Q: The target is the bacterial Clp protease adapter protein ClpS: MFTVMMHNDDYTTMEFVVEALITVFHKSPTEANRIMLHIHFKGSGMCGIYPYEVAETKVSKVREMSRKEGFPLRCSLEHA

The starting minibinder is: SREAFYAADEAVLRFLRRLDEELAEAGEAGELSDNLSLAELFLDAMENSSEEDREEIIRYFARLMREDEERNQ

Predicted complex (target, then binder):
């Protein structure tokens, strides 16, 4: 199982982070906003724990969304 | 000032505390590594952010609160 981590930067908007958490990681709006604030003010946040193939697919989706919007949002995988 | 800051935040903070309670009742709390609630993160941000960041965060959640009220009318 792998933990997907999302990392803070100075350019990605709060709204984009929340939308990614809801659409890719299926968080409720409230939980997405909680994770978004954690990323913003603590440097990173946990998006979820998944089998490797699922985690990699979700990271790839976020990277695609970020590229389309021009944001430098970074996700990483860590062994759970 | 700190006093003016608290007055501007009260409605937003109350809204966020309500959301935290709803999240706990739904069983969704616990995916954050340090178990900080939405209200706790908001207060930490208000205490530790620049005035510009504080205002931006307040506007974001005030809009979210207003949208929530409109859905419940």
């Amino acid at each position: 199982m792998f933990t997907v981590m999302m990392h803070n930067d100075d350019y990605t908007t709060m709204e984009f982070v929340v939308e990614a958490l809801i659409t890719v990681f299926h968080k409720s709006p409230t939980e997405a906003n909680r994770i978004m604030l954690h990323i913003h003010f603590k440097g990173s946040g946990m998006c979820g724990i998944y089998p490797y193939e699922v985690a990699e697919t979700k990271v790839s989706k976020v990277r695609e969304m970020s590229r389309k919007e021009g944001f430098p949002l970074r996700c990483s995988l860590e062994h759970a | 000032s700190r006093e003016a800051f608290y007055a501007a935040d009260e409605a937003v903070l109350r809204f966020l505390r309500r959301l935290d309670e709803e999240l706990a009742e739904a069983g969704e709390a616990g995916e954050l590594s340090d178990n900080l609630s939405l209200a706790e993160l908001f207060l930490d941000a208000m205490e530790n952010s620049s005035e510009e960041d504080r205002e931006e965060i307040i506007r974001y959640f005030a809009r979210l609160m207003r949208e929530d009220e409109e859905r419940n009318q």

A: All structures and binding outcomes here are computed predictions, untested by experiment.

Q: The first candidate puts glutamate in place of the binder's Ala7, serine in place of Glu31 and Ala39, and proline in place of Leu38. Binder Glu31 pairs with target Lys27 but sits near the target's own Glu31; Leu38 touches target Asn33 and Arg34. Is this favourable?

A: No, it is predicted to be unfavourable. Ser31 hydrogen-bonds to target Glu31, but Pro38 keeps only target Arg34. Proline may distort the second helix, though its effect isn't isolated.

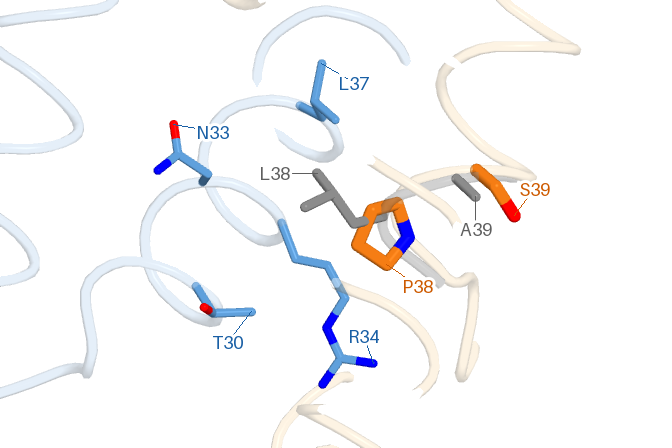
Proline and serine (orange) in place of Leu38 and Ala39 (gray), with target Asn33 and Arg34 (blue). The close-ups each come from a single predicted structure, whose polar contacts are dashed; some don't hold up in repeat predictions, and the text doesn't count them.

Q: Next come leucine in place of Glu28, glutamine in place of Glu31 and Tyr60, and arginine in place of Leu41. Glu28 hydrogen-bonds to target Ser28, Leu41 rests against target Leu37 and His38, and Tyr60 against target Asn33 and Met36. A weaker or stronger partner?

A: Far weaker, the prediction suggests, with no reliable placement on the target. Polar side chains at 41 and 60 probably sacrifice hydrophobic packing.

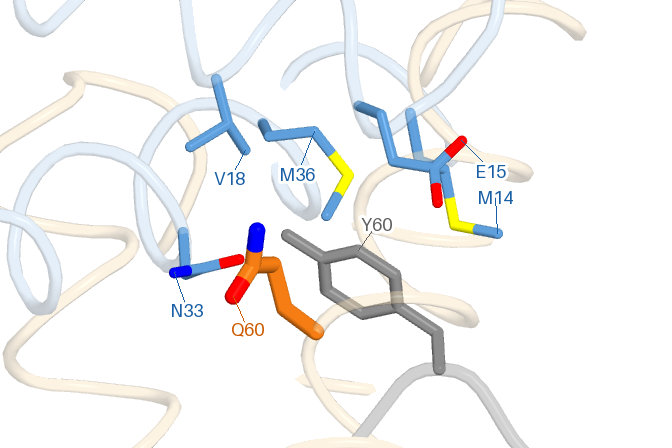
Glutamine in place of Tyr60, overlaid near target Glu15, Asn33 and Met36.

Q: Take leucine in place of Gly30, serine in place of Glu31, glycine in place of Leu32 and valine in place of Ile58. Gly30 grazes target Arg34, while Leu32 covers target Arg34, Ile35 and His38. Would binding weaken or strengthen?

A: It is expected to strengthen, and all four replacements enter the current lead. Leu30 lies against target Arg34, while Gly32 makes little contact. Ser31 hydrogen-bonds to target Lys27, Glu31 and Arg34, partly through backbone, and touches target Ile35 and Met46. Removing charge repulsion and moving the flexible glycine may let the loop settle closer.

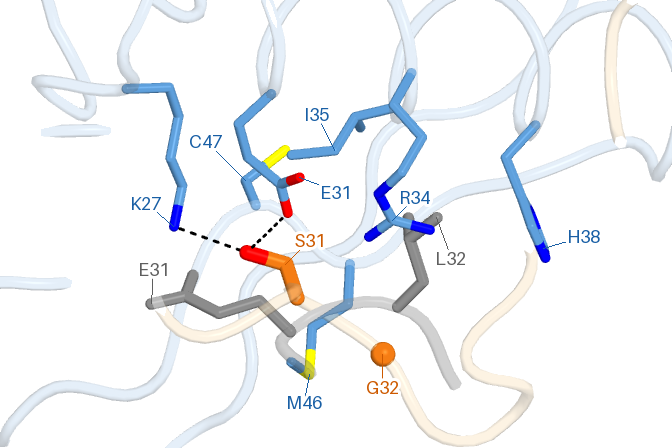
Serine and glycine in place of binder Glu31 and Leu32, with target Lys27, Glu31 and Arg34.

Q: Is arginine in place of Ala7 and Asp44 favourable, with valine in place of Leu38 and glutamine in place of Arg54? Asp44 forms a salt bridge with target Lys42, and Leu38 touches target Arg34.

A: No, the prediction is very unfavourable, with no convincing complex. Arg44 may repel target Lys42, and valine generally suits helices less well than leucine.

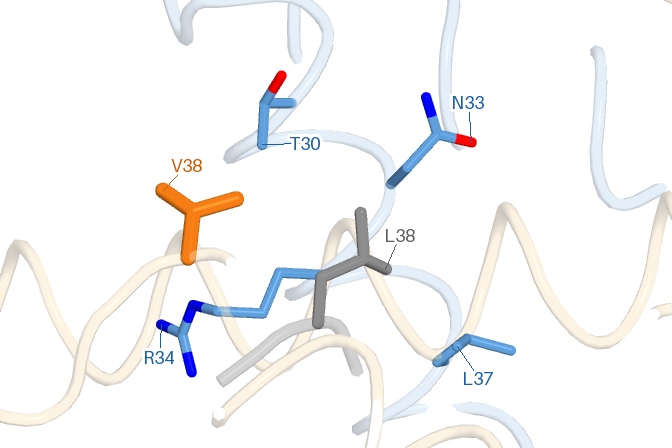
Valine in place of Leu38, overlaid near target Asn33 and Arg34.

Q: Consider glutamine in place of Glu28, leucine in place of Gly32, tryptophan in place of Leu41 and tyrosine in place of Phe61. Leu41 and Phe61 both meet target Leu37. Is this partner weaker or stronger?

A: Much weaker, as modelled, and its position is uncertain. Larger side chains may overcrowd the patch around target Leu37.

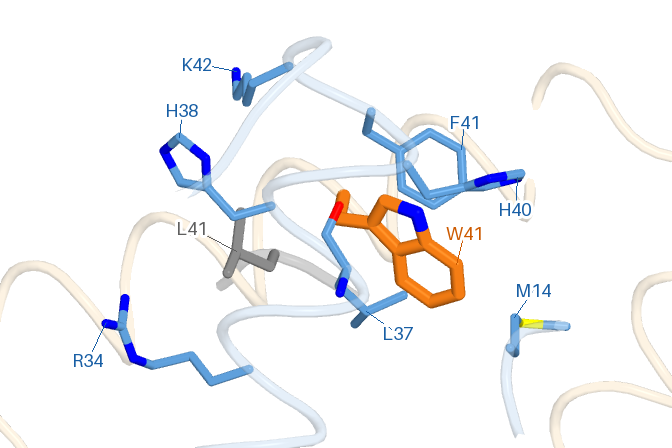
Tryptophan in place of Leu41, overlaid near target Leu37 and His38.

Q: Now glutamine goes in place of Leu19, leucine in place of Glu28, and tyrosine in place of Ser31 and Asp44. The last three make polar contacts, including target Ser28, Lys27 and Lys42 respectively. Would it bind more weakly or strongly than the current lead?

A: More weakly, by prediction. Gln19 hydrogen-bonds to target Thr30 and Tyr44 meets target Phe41 and Lys42, but the salt bridge and the hydrogen bonds from 28 and 31 disappear. Tyrosine seems too bulky at 31.

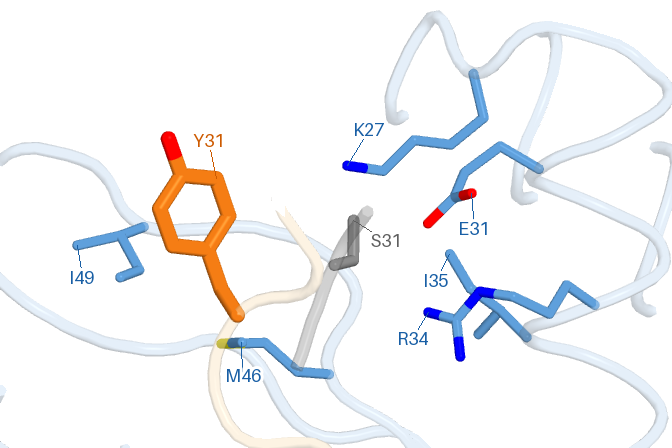
Tyrosine in place of Ser31, with target Lys27, Glu31 and Met46.

Q: What about proline in place of Glu28, threonine in place of Asp34, phenylalanine in place of Ile57 and asparagine in place of Tyr60? Asp34 hydrogen-bonds to target His38, Tyr60 to target Asn33, and Ile57 touches target Phe41. Favourable?

A: No, it is computed to be highly unfavourable, without a dependable binding arrangement. Losing Tyr60's broad ring is one plausible cause.

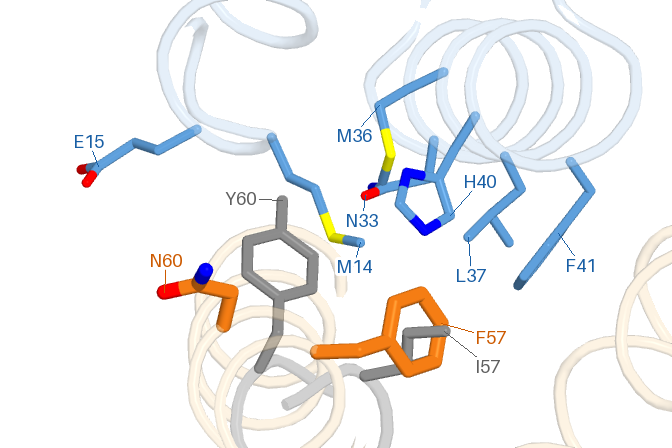
Phenylalanine and asparagine in place of Ile57 and Tyr60, with target Met36 and Phe41.

Q: Another candidate has leucine in place of Glu28 and Ala45, and tyrosine in place of Ile57 and Arg63. Ala45 and Ile57 contact target Phe41; Arg63 pairs with target Glu15. A weaker or stronger partner?

A: Far weaker in the prediction, which cannot place it reliably. Crowding around target Phe41 and removing a salt bridge could both contribute.

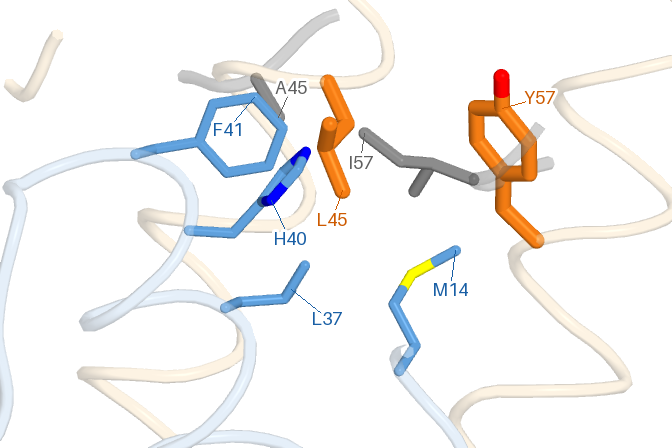
Tyrosine and leucine in place of Ile57 and Ala45, overlaid near target Phe41.

Q: Would tyrosine in place of both Glu28 and Ser49 weaken or strengthen binding? Glu28 bonds to target Ser28, and Ser49 only brushes target Phe41.

A: It is expected to weaken binding greatly. Tyr28 reaches target Glu31 and Arg34, and Tyr49 engages target Phe41, but Ser31 loses its hydrogen bonds to target Lys27 and Glu31. The new contacts apparently displace better ones.

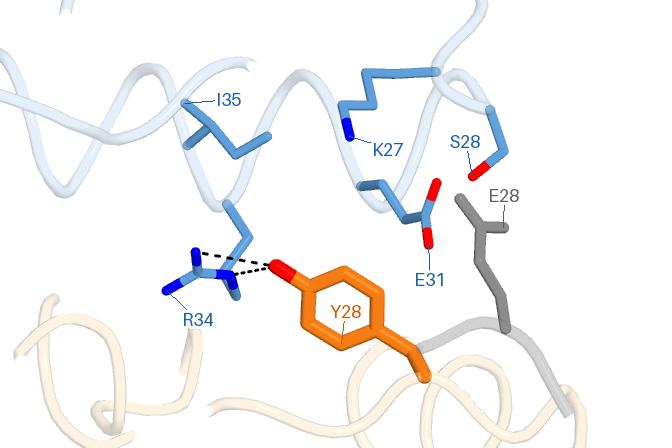
Tyrosine in place of Glu28, with target Ser28, Glu31 and Arg34.

Q: Is lysine in place of Tyr60 favourable, with glycine in place of Phe61? Together these rings cover target Met14, Glu15, Asn33, Met36 and Leu37.

A: No, it is modelled as very unfavourable, and no clear docking emerges. Neither lysine nor glycine offers a flat aromatic face, so the third helix probably loses its footing.

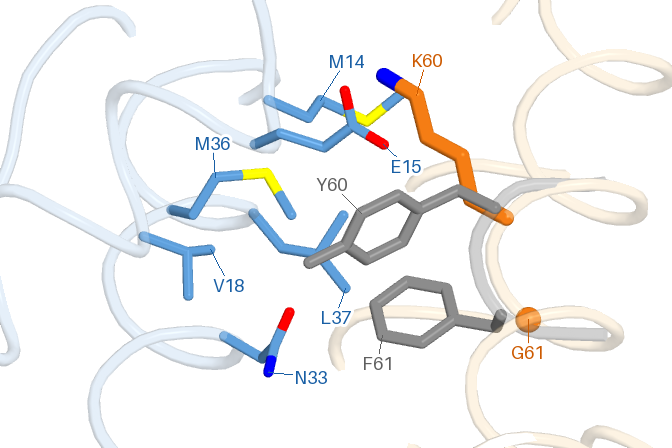
Lysine and glycine in place of Tyr60 and Phe61, overlaid near target Asn33, Met36 and Leu37.

Q: Next are leucine in place of Asp34, which bonds to target His38, and methionine in place of Ser49, beside target Phe41. Is that partner weaker or stronger?

A: Much weaker, the prediction indicates. Leu34 touches target His38 and Lys42 without the hydrogen bond, and Met49 meets target His40 and Phe41. Ser31 loses target Lys27, Ile35 and Met46, suggesting that the added packing unseats the loop.

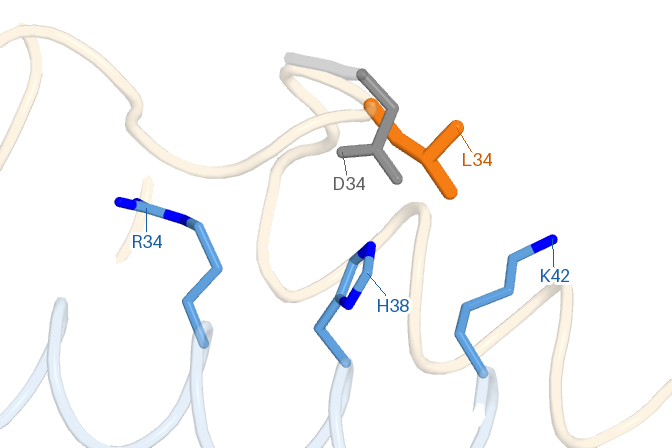
Leucine in place of Asp34, with target His38 and Lys42.

Q: Would histidine in place of Leu19 and aspartate in place of Ser37 weaken or strengthen binding? The originals only skim target Thr30 and Arg34, respectively.

A: A large weakening is predicted, with no trustworthy complex. Such light contacts don't explain it.

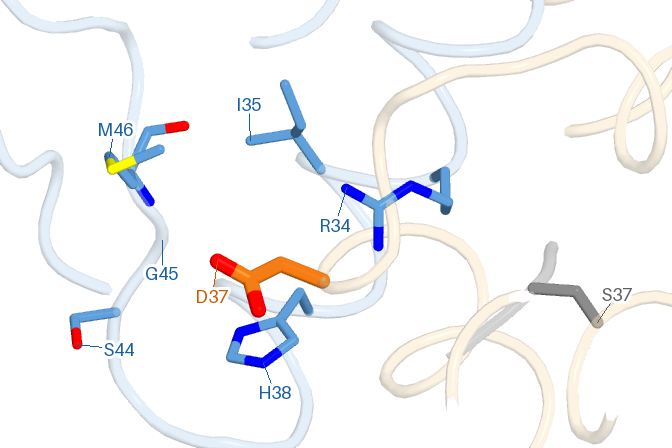
Aspartate in place of Ser37, overlaid near target Arg34 and His38.

Q: Is isoleucine in place of Asp34 favourable, with phenylalanine in place of Leu64? Asp34 holds target His38, while Leu64 hardly reaches target Asn33.

A: No, the computed result is strongly unfavourable, leaving the binding geometry unresolved. Isoleucine's side chain cannot hydrogen-bond to the histidine, which may matter, though Phe64 could also interfere.

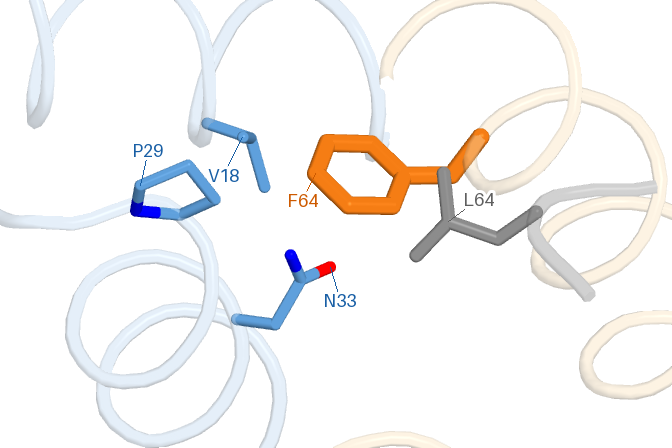
Phenylalanine in place of Leu64, with target Val18, Pro29 and Asn33.

Q: Now take glutamate in place of Arg17, which has no steady target contact, and threonine in place of Ser31, which bonds to target Lys27, Glu31 and Arg34. A weaker or stronger partner?

A: Stronger, as modelled, so both replacements join the current lead. Thr31 keeps serine's contacts and adds target Cys47, while Ile57 gains target Leu37 and His40. Glu17 makes no steady contact. Threonine's extra methyl plausibly adds packing while its hydroxyl preserves the bonds, though neither replacement appears alone.

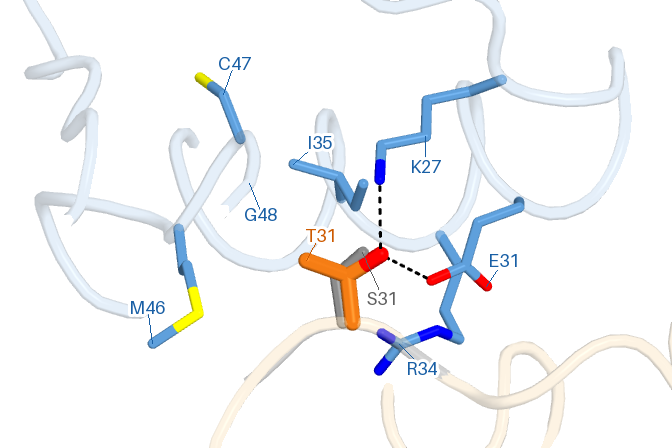
Threonine in place of Ser31, with target Lys27, Glu31 and Cys47.

Q: Would alanine in place of Leu16 and arginine in place of Glu22 weaken or strengthen binding? Neither original steadily touches the target.

A: Binding is expected to weaken sharply. The new residues make no steady contact either, yet Asp44 and Asn48 lose target Phe41. Leu16 may support the binder's fold, but the contacts don't establish why.

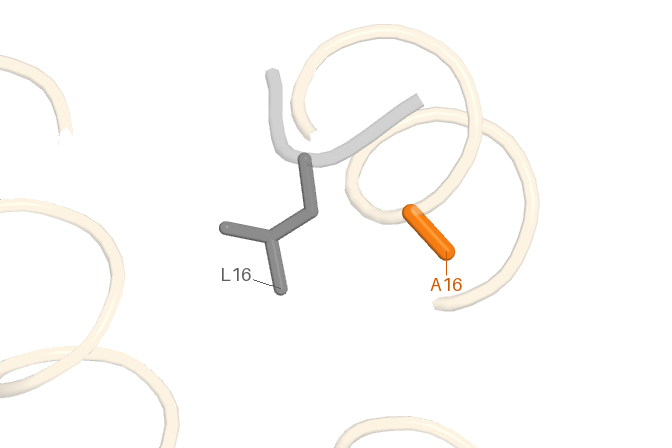
Alanine in place of Leu16, with the earlier binder overlaid and no target residue nearby.

Q: Is serine in place of Thr31 favourable, with isoleucine in place of Leu38? Thr31 reaches target Cys47, and Leu38 touches target Arg34.

A: No, it is predicted to be unfavourable. Ile38 retains its contact and Ser31 its hydrogen bonds, but despite gains elsewhere, Ser31 misses target Cys47 and Ile57 loses target Leu37. This fits a useful role for threonine's methyl, although isoleucine may share the blame.

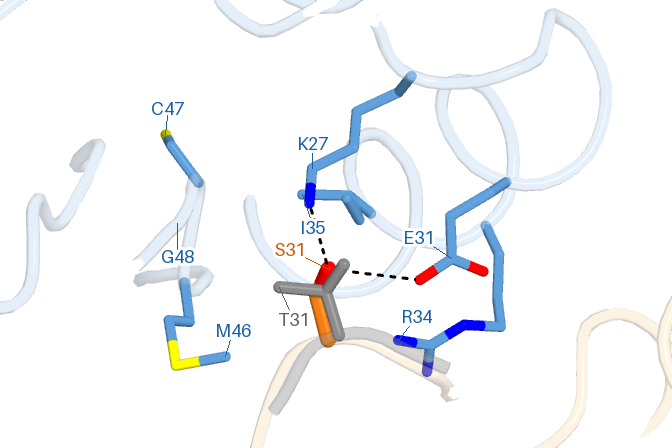
Serine in place of Thr31, with target Ile35, Met46 and Cys47.

Q: Consider histidine in place of Glu28, isoleucine in place of Thr31, threonine in place of Asp34 and glutamate in place of Leu36. All four originals hydrogen-bond to the target, Leu36 through a backbone bond with target Arg34. A weaker or stronger partner?

A: Far weaker, by prediction, with no credible docking. Isoleucine lacks threonine's hydroxyl, and the combined replacements probably dismantle the loop's polar network.

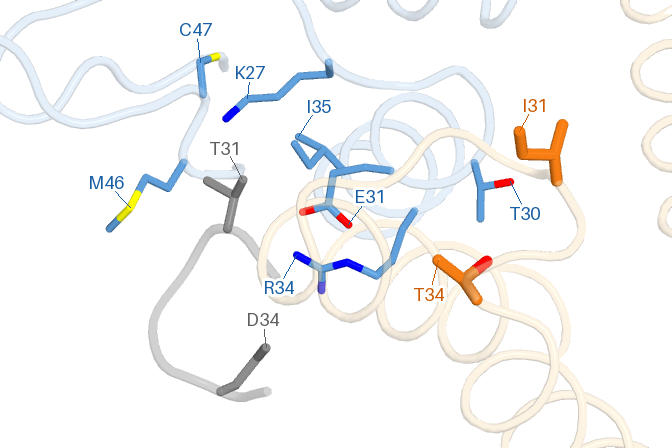
Isoleucine and threonine in place of Thr31 and Asp34, overlaid near target Lys27, Glu31 and Arg34.

Q: Would arginine in place of Asp44 and glutamine in place of Asn48 weaken or strengthen binding? Both originals touch target Phe41, and Asp44 pairs with target Lys42.

A: It is expected to weaken greatly, with no well-defined complex. As in the earlier Arg44 candidate, a positive charge facing that lysine is a likely problem.

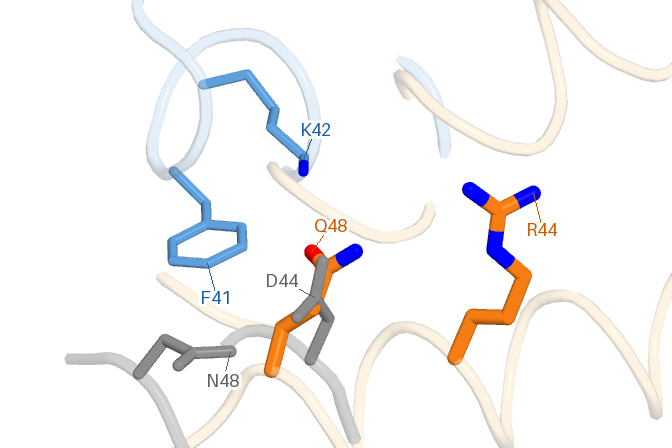
Arginine and glutamine in place of Asp44 and Asn48, overlaid near target Phe41 and Lys42.

Q: Which design is best overall?

A: The current lead, carrying Glu17, Leu30, Thr31, Gly32 and Val58, is predicted to bind far better than the start: SREAFYAADEAVLRFLERLDEELAEAGEALTGSDNLSLAELFLDAMENSSEEDREEIVRYFARLMREDEERNQ

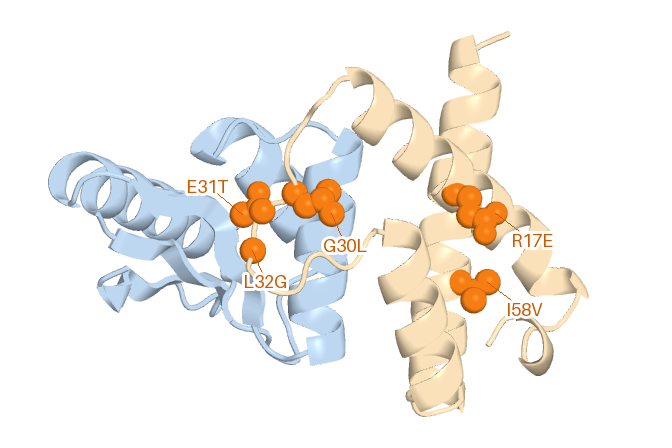
The final complex, with the target pale blue, the binder pale orange and the replaced side chains as orange spheres.

Q: What does this target want from a binder?

A: The predictions favour a close-fitting loop with a small hydroxyl side chain at binder position 31, preferably threonine, bonding to target Lys27 and Glu31 beside target Ile35, Met46 and Cys47. Leu30 and Gly32 flank it, while Glu28 and Asp34 bond to target Ser28 and His38.

On the binder's helices, they favour leucines at 38 and 41 against target Arg34, aromatic rings at 60 and 61 over target Asn33, Met36 and Leu37, and modest hydrophobic residues at 45 and 57. Asp44 and Arg63 complement the charges of target Lys42 and Glu15.

Because the replacements come in groups, individual preferences remain inferences. Still, the predictions discourage bulk at 31, positive charge at 44, proline in the second helix, removing the aromatic pair, and gaining packing at the cost of the loop's hydrogen bonds.